The target is a bacterial TnsA endonuclease N-terminal domain-containing protein.

Target sequence: MVYQRTTEQKRHDLANARAYEDYVAVQVGVPVHTRFDARDDLDIWHPGWMLEIKEKNQPLTERWHLLDGVEERNLFVLDELTVRKALSWYPGVFLLLRDNAHDHHLPEDQRQPRLFLAPIWEIVGVKRERVDRGGKGKWILDLTDFTRLADEANVPEFAHHALTEQKWKQSHCLGGSVEQV

Starting minibinder sequence: SRRRRRRREYLENLLDFVYEYAEEDGIRFSKDNPRFQLLEELLEKMIDGDVDNMDIVLRFLAYLLAADDDDDEEEIERRLQRALRFYSRRFS

Folding the sequences together gives this model.
Amino acid sequence: MVYQRTTEQKRHDLANARAYEDYVAVQVGVPVHTRFDARDDLDIWHPGWMLEIKEKNQPLTERWHLLDGVEERNLFVLDELTVRKALSWYPGVFLLLRDNAHDHHLPEDQRQPRLFLAPIWEIVGVKRERVDRGGKGKWILDLTDFTRLADEANVPEFAHHALTEQKWKQSHCLGGSVEQV
Amino acid sequence: SRRRRRRREYLENLLDFVYEYAEEDGIRFSKDNPRFQLLEELLEKMIDGDVDNMDIVLRFLAYLLAADDDDDEEEIERRLQRALRFYSRRFS
């Protein structure tokens, strides 16, 4: 249920302006609350785990093409501060990486996002190229290292399985996903 | 094997992360700090074949990223466990 000061049928217009984070909260079954502008909080707080959401909305320029053998459509830039904040809540943290850019060349009505999900322990162990942008670390990652999801609503099952099976003790970078799109 | 190569690469990337963090927080992660030396030695031994310590390493890293300067190791573990209980709180 979307929070609303008025219960108006103008929800369609507000949905166009709402952050993706509210949509994900609904999909994973947590309340859409008033968000605090808290720099230290992760985006979604579910019973038993947390979720941080990052989006790629435009193709990366050539200065980011620093991870050898990886096509631009599979590159993702992540702030190192995001990784460190998320890791401080280990083990129950996952990153939802939404790619809205890979099909940027297609007409808008033919575009579909790609969704990738990774537990924090997978993020810190995959191949990366680290660059320093004004004293701030940026990690350039390969999206194909992570599990592809069909739908945001699949996050709870993935998170529960990952935490209860303790598969992070195994080589998590060998592939395998709960679902493939 | 491919799996052993990927596991080694994972652990080396994690060790690189530890060094990258140490460059930014030289007080807690100095090469003279026994806790950093232990973490580094543990990661190097895991690269050589001991995989059972990954969870301990990641919990220790989580503590160092969250910790107050005055905390001891038992308090570190309590804070990690407190964070886990926080995840289980129900939203209303």
């Amino acid at each position: 249920m979307v929070y609303q000061r008025t219960t108006e049928q103008k929800r369609h217009d507000l949905a166009n302006a709402r952050a993706y984070e509210d949509y994900v909260a609904v999909q994973v079954g947590v309340p859409v609350h008033t968000r605090f502008d808290a720099r230290d909080d992760l985006d979604i707080w579910h019973p038993g785990w947390m979720l941080e959401i990052k989006e790629k909305n435009q193709p990366l320029t050539e200065r980011w093409h620093l991870l050898d053998g990886v096509e631009e459509r599979n590159l993702f830039v992540l702030d190192e501060l995001t990784v460190r904040k998320a890791l401080s809540w280990y083990p129950g943290v996952f990153l939802l990486l939404r790619d809205n850019a890979h099909d940027h060349h297609l007409p808008e009505d033919q575009r579909q996002p790609r969704l990738f999900l990774a537990p924090i322990w997978e993020i810190v162990g995959v191949k990366r190229e680290r660059v320093d942008r004004g004293g701030k670390g940026k990690w350039i990652l390969d999206l194909t290292d992570f599990t592809r999801l069909a739908d945001e609503a699949n996050v709870p099952e993935f998170a529960h399985h990952a935490l209860t099976e303790q598969k992070w003790k195994q080589s998590h970078c060998l592939g395998g996903s709960v679902e493939q799109v | 094997s491919r799996r052993r190569r990927r596991r080694r690469e994972y652990l080396e990337n994690l060790l690189d992360f530890v060094y990258e963090y140490a460059e930014e927080d030289g007080i807690r992660f100095s090469k003279d700090n026994p806790r950093f030396q232990l973490l580094e030695e543990l990661l190097e031994k895991m690269i050589d074949g001991d995989v059972d310590n990954m969870d301990i390493v990641l919990r220790f890293l989580a503590y160092l990223l969250a910790a107050d300067d005055d905390d001891d190791e038992e308090e570190i573990e309590r804070r990690l466990q407190r964070a886990l209980r926080f995840y289980s709180r129900r939203f209303s």

All structures and binding effects described here are computed predictions, not experimental measurements.

The first variant is E24→D, in the loop after the binder's helix 1. E24 forms salt bridges with target R84 and R130 while lying near the like-charged target E80. The mutation is predicted to be beneficial, and the variant becomes the current lead. D24 keeps both bridges and remains near E80, so the contacts do not explain the gain.

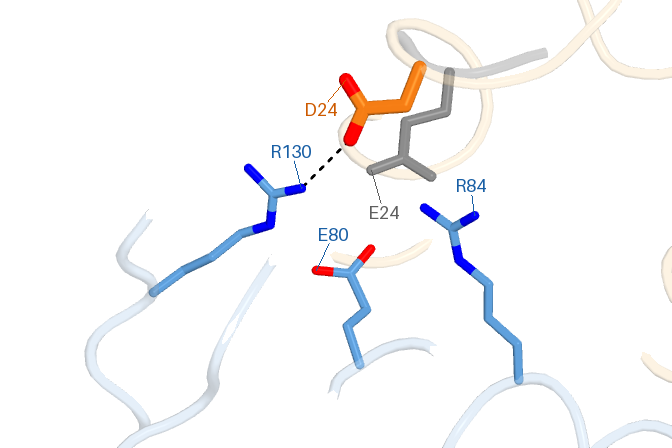
E24→D beside target E80, R84 and R130, with the old side chain in gray, the new one in orange and target residues in blue. Each close-up shows one of several predicted models, with close polar atoms joined by dashes; the description keeps to bonds found in a majority of the models.

Y10→F + L58→I changes helices 1 and 3 together. In the current lead, Y10 rests against target G125 and C173, and L58 against target Y90. The pair is predicted to be strongly deleterious and is dropped. No reliable bound arrangement emerges. The lost hydroxyl may matter, since Y10 hydrogen-bonds to the backbone of target W121 in the starting design, or β-branched isoleucine may fit helix 3 poorly.

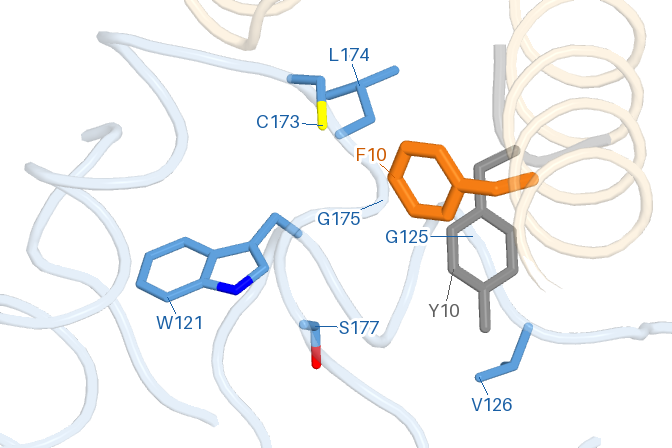
Y10→F among target residues including W121, G125 and C173.

D55→L replaces a helix 3 aspartate that hydrogen-bonds to target Y90 and touches target W168 and K169. A strongly deleterious effect is predicted, so D55 stays. The binder can no longer be placed with confidence. Leucine is similar in shape to aspartate but has no side-chain hydrogen-bonding group, which suggests that the polar link to Y90 is important.

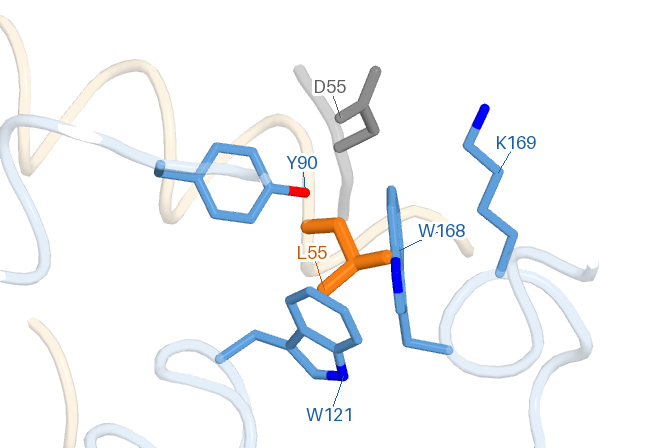
D55→L, overlaid on the current lead's pose, with target Y90, W121, W168 and K169.

In F17→N + R59→V, the helix 1 phenylalanine starts out against target R84, L87 and W139, and the helix 3 arginine lies along target Y90 and P91. This variant is predicted to be highly deleterious and is set aside. Its binding geometry is uncertain. A small polar asparagine probably cannot cover the mostly nonpolar patch under F17, and valine lacks arginine's reach, but either mutation could account for the loss.

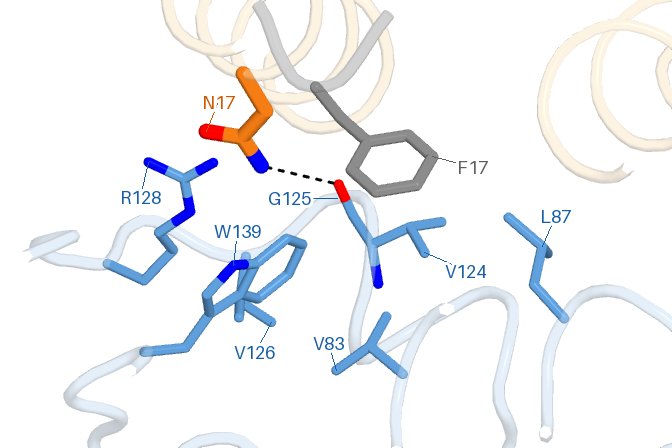
F17→N with nearby target residues including V83, L87, V124 and W139.

The next variant combines F17→M + E20→D + D25→W + L58→I. F17 contacts target R84, L87 and W139, while E20, also on helix 1, pairs with target R128 and R130 near target E80. Loop residue D25 has no consistent partner, and L58 meets target Y90. Together the mutations are predicted to be strongly deleterious, leaving the current lead unchanged. There is no dependable model of the complex to inspect. Loss of the F17 ring and the L58→I mutation have each appeared in an earlier unfavorable variant, making them plausible causes, though neither is tested alone.

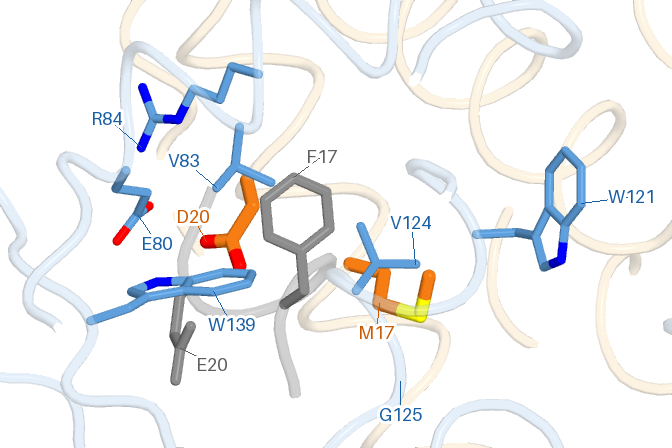
F17→M + E20→D, overlaid on the current lead's pose, with target residues including E80, R84, V124 and W139.

E20→D + R90→Y again shortens the glutamate that bridges to target R128 and R130, this time alongside a mutation in helix 4, where R90 makes no lasting target contact. The combination is predicted to be beneficial, and both mutations enter the current lead. D20 keeps its packing and salt bridge with R130, loses the bridge to R128 and stays near target E80. The binder's new Y90 finds no partner, but the binder shifts and L58 gains contact with target W121. That repositioning may underlie the gain, although it cannot be assigned to either mutation. It does suggest that E20→D was not by itself responsible for the preceding loss.

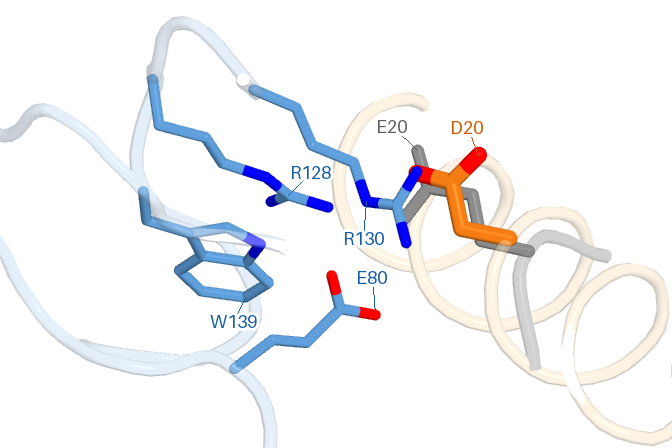
E20→D with target E80, R128, R130 and W139.

D52→A + R59→I alters a loop aspartate with no regular target contact and the arginine that lies over target Y90 and P91. The predicted effect is strongly deleterious, and neither mutation is kept. The binder moves, with I59 touching Y90 but not P91, and A52 still unengaged. Both variants that put a shorter, β-branched residue at position 59 fare badly, which hints that arginine's length is useful there, though each carries a second mutation.

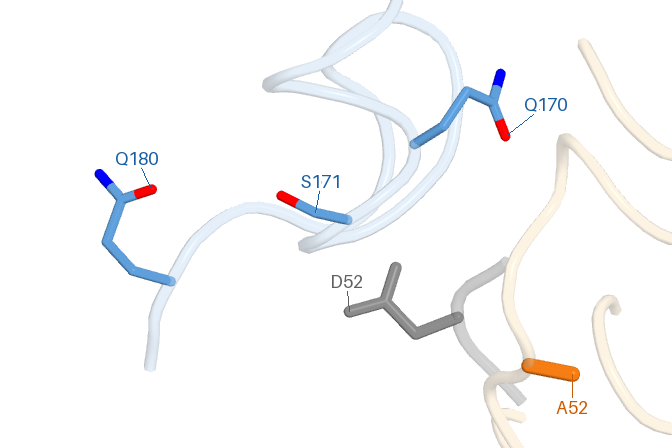
D52→A near target Q170, S171 and Q180.

M54→L concerns a helix 3 methionine that does not consistently touch the target. Leucine is predicted to be beneficial and joins the current lead. L54 has no stable target contact in this variant either, but its neighbor D55 now packs against target Y90 as well as hydrogen-bonding to it. The less flexible leucine may help indirectly by steadying this end of the helix.

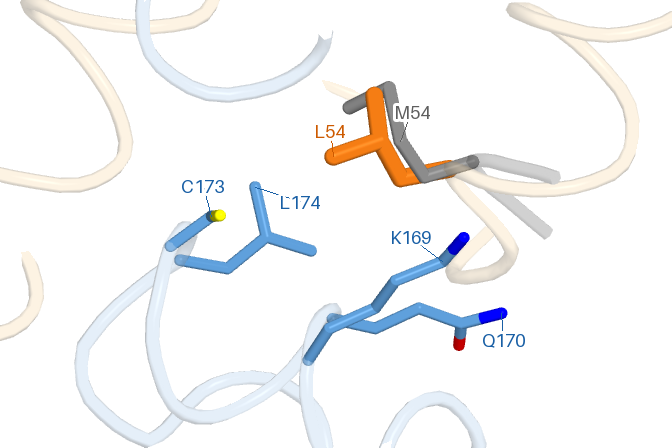
M54→L with target K169, Q170, C173 and L174.

R2→E reverses a charge at the start of helix 1, where R2 is away from the target. It is predicted to be neutral and is not adopted. E2 is likewise out of contact, while D55 trades its packing against target Y90 for target Q170. That this costs nothing evident is a reason not to attribute the benefit of M54→L solely to the added Y90 packing.

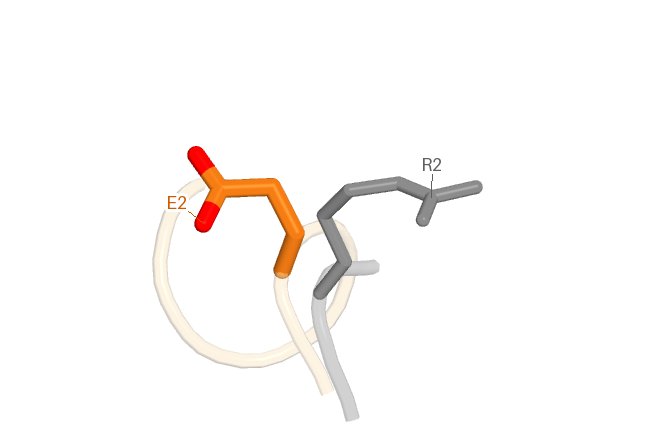
R2→E, with no target residue close enough to be drawn.

Y21→R + D55→Q changes two interface residues. Y21, on helix 1, leans on target R84, and D55 hydrogen-bonds to target Y90 while touching both it and target K169. The variant is predicted to be severely deleterious and is discarded. It yields no trustworthy bound structure. An arginine at position 21 could repel R84, and glutamine changes both the charge and the reach at position 55. The latter explanation agrees with the result for D55→L, but the two effects cannot be separated here.

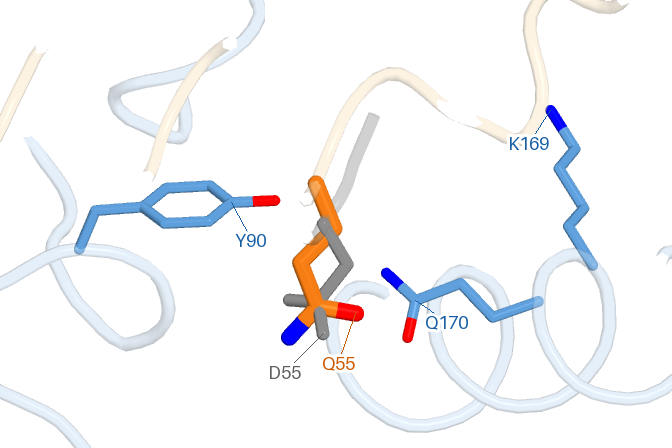
D55→Q with target Y90, K169 and Q170.

L84→I swaps isomers in the binder's helix 4, at a position with no persistent target contact. The prediction is neutral, and the current lead retains leucine. I84 also stays clear of the target, so a conservative hydrophobic exchange here probably leaves the binding surface undisturbed.

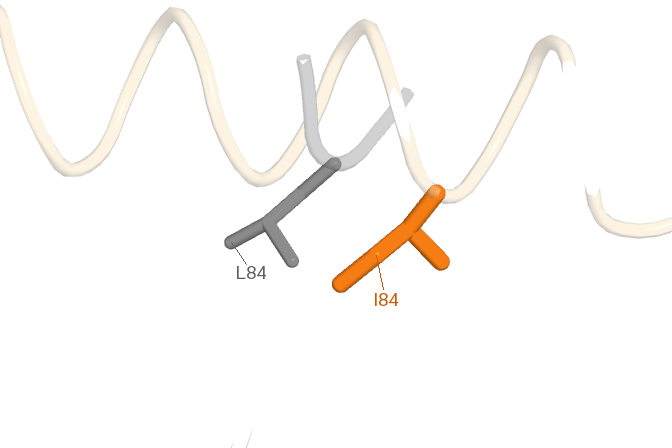
L84→I, with no target residue within drawing range.

N33→D + L38→E + D50→E + E73→D covers loop positions 33 and 50, position 38 in helix 2 and position 73 in helix 4. None of the original residues steadily engages the target. The set is predicted to be beneficial, and all four are carried forward. The new residues make no steady contacts either, but binder D24 gains a salt bridge to target K136. A more negative binder may suit a site bearing R84, R128, R130 and K136, although R2→E also adds negative charge without a benefit. A subtle change in the binder's fold is another possibility, and no single mutation can be credited.

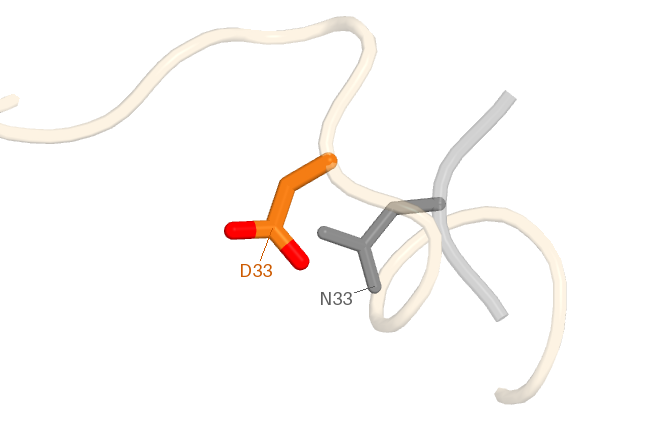
N33→D, with no target residue near enough to show.

D52→Q returns to the loop before helix 3, where D52 now grazes target S171. This mutation is predicted to be neutral, so the aspartate remains. The binder shifts, and Q52 just brushes target S177. The charge at position 52 thus seems dispensable, which points toward R59→I as the likelier problem in D52→A + R59→I, though alanine need not behave like glutamine.

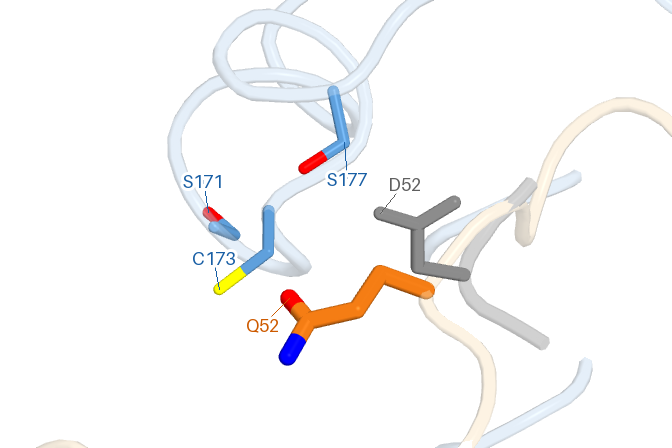
D52→Q with target S171, C173 and S177.

E23→D + L65→A pairs a mutation at a helix 1 glutamate lacking a regular partner with one at a helix 3 leucine that sits against target R84, L87 and S88. The result is predicted to be deleterious, and the current lead stands. A65 still meets R84 and S88 but no longer reaches L87. The binder also moves, and F17 loses contact with target R84 and V124. Leucine's bulk plausibly helps seat both helices, although a contribution from D23, which remains out of contact, cannot be excluded.

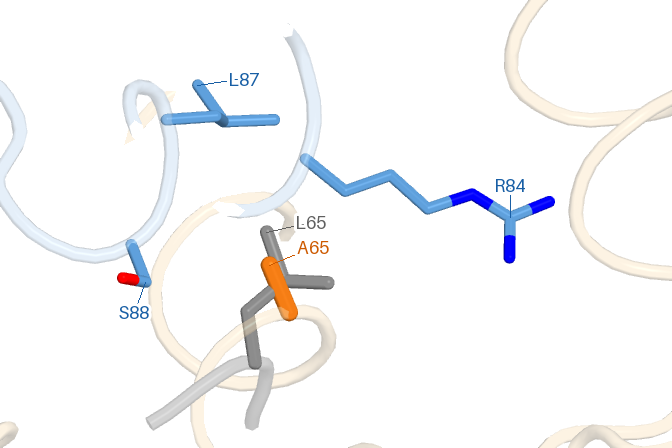
L65→A with target R84, L87 and S88.

N13→D turns an amide into a carboxylate on helix 1. N13 nestles against target G125 and hydrogen-bonds to its backbone, while its own backbone bonds to target R128. The mutation is predicted to be strongly deleterious and is not retained. No well-defined complex results. Asparagine can donate a hydrogen bond to a backbone carbonyl, whereas charged aspartate cannot, so the likely cost is a lost bond and a poorly satisfied charge against the target's main chain.

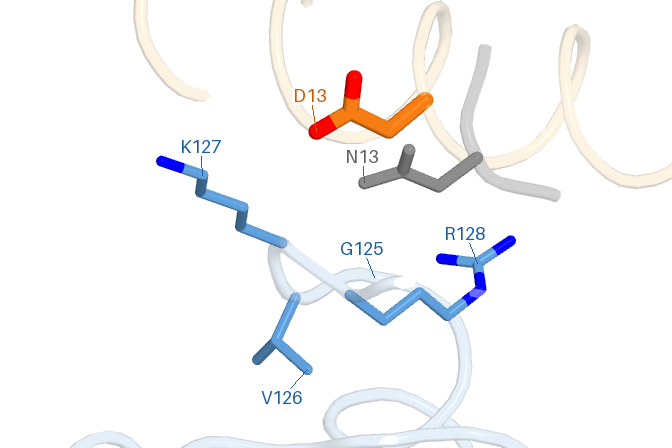
N13→D with target G125, V126, K127 and R128.

D20→N makes the opposite chemical exchange further along helix 1. D20 touches and forms a salt bridge with target R130, close to the acidic target E80. The amide is predicted to be beneficial, and this variant becomes the current lead. N20 still lies against R130, without the salt bridge or the like-charge pairing with E80. Nearby, N13 adds a hydrogen bond to the backbone of target V126 and packs against target R128, and binder D16 gains a salt bridge to R128. Relief of repulsion, together with a closer fit of helix 1, appears to outweigh the lost bridge.

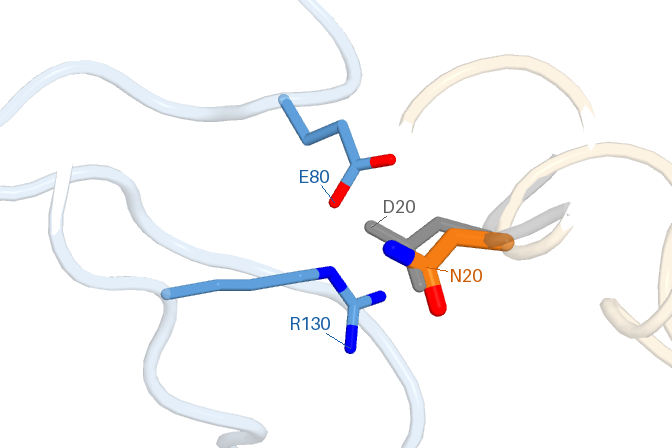
D20→N with target E80 and R130.

L65→R puts a long, charged side chain in place of the leucine that contacts target R84, L87 and S88. It is predicted to be strongly deleterious, and L65 is kept. Of those partners, R65 retains only S88. The binder shifts, and although the N20 backbone gains a hydrogen bond to target R84, N13 loses its bond to target V126 and F17 parts from target V124. As with alanine, contact with L87 disappears and helix 1 is disturbed, suggesting a need for nonpolar bulk here. Repulsion from R84 may add to the cost.

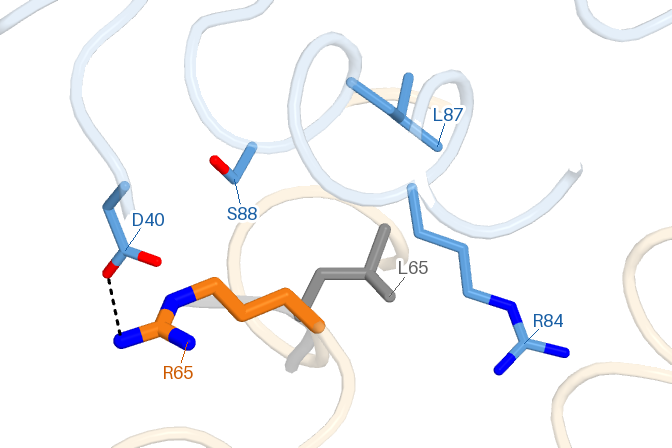
L65→R with target D40, R84, L87 and S88.

The best design overall is the lead obtained with D20→N. Relative to the start it carries E20→N + E24→D + N33→D + L38→E + D50→E + M54→L + E73→D + R90→Y, a combination predicted to be strongly beneficial, with a confidently modelled interface.

Final minibinder sequence: SRRRRRRREYLENLLDFVYNYAEDDGIRFSKDDPRFQELEELLEKMIDGEVDNLDIVLRFLAYLLAADDDDDDEEIERRLQRALRFYSRYFS

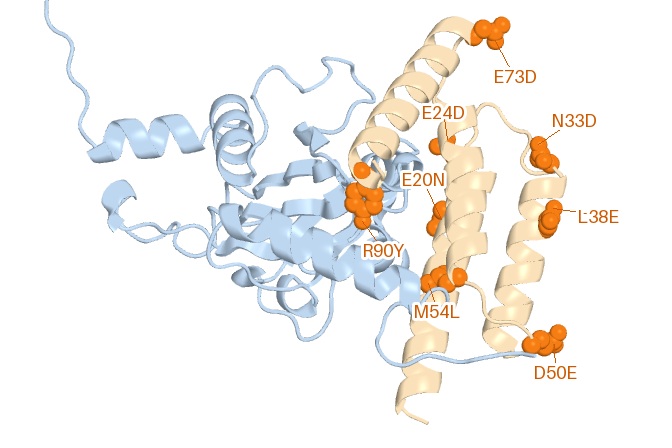
The whole final complex, with the target in pale blue, the binder in pale orange and side chains that differ from the start as orange spheres.

The predictions favor a binder whose helices 1 and 3 cover the target surface around L87, Y90, W121 and V124. On helix 1, the best design has aromatic F17 over target V83, R84, L87, V124 and W139, flanked by Y10 at target W121 and G125 and by Y21 at target R84. On helix 3, it has L58 against target Y90 and W121, a long R59 reaching target P91, and nonpolar L65 against target L87. Of these, only L65 is mutated alone, so support for the others is less direct. The clearest polar preferences are an amide at position 13 for the target backbone at G125 and V126, and an aspartate at position 55 for target Y90. Where target E80 sits among basic residues, the predictions favor neutral asparagine at position 20 and the shorter acid at position 24. Leucine at position 54, which touches target C173 in the final model, is also favored.

The predictions argue against an acid at position 13, leucine at position 55 and arginine at position 65. More tentatively, they disfavor shrinking L65, replacing Y10, F17 or Y21, and placing β-branched residues at positions 58 or 59.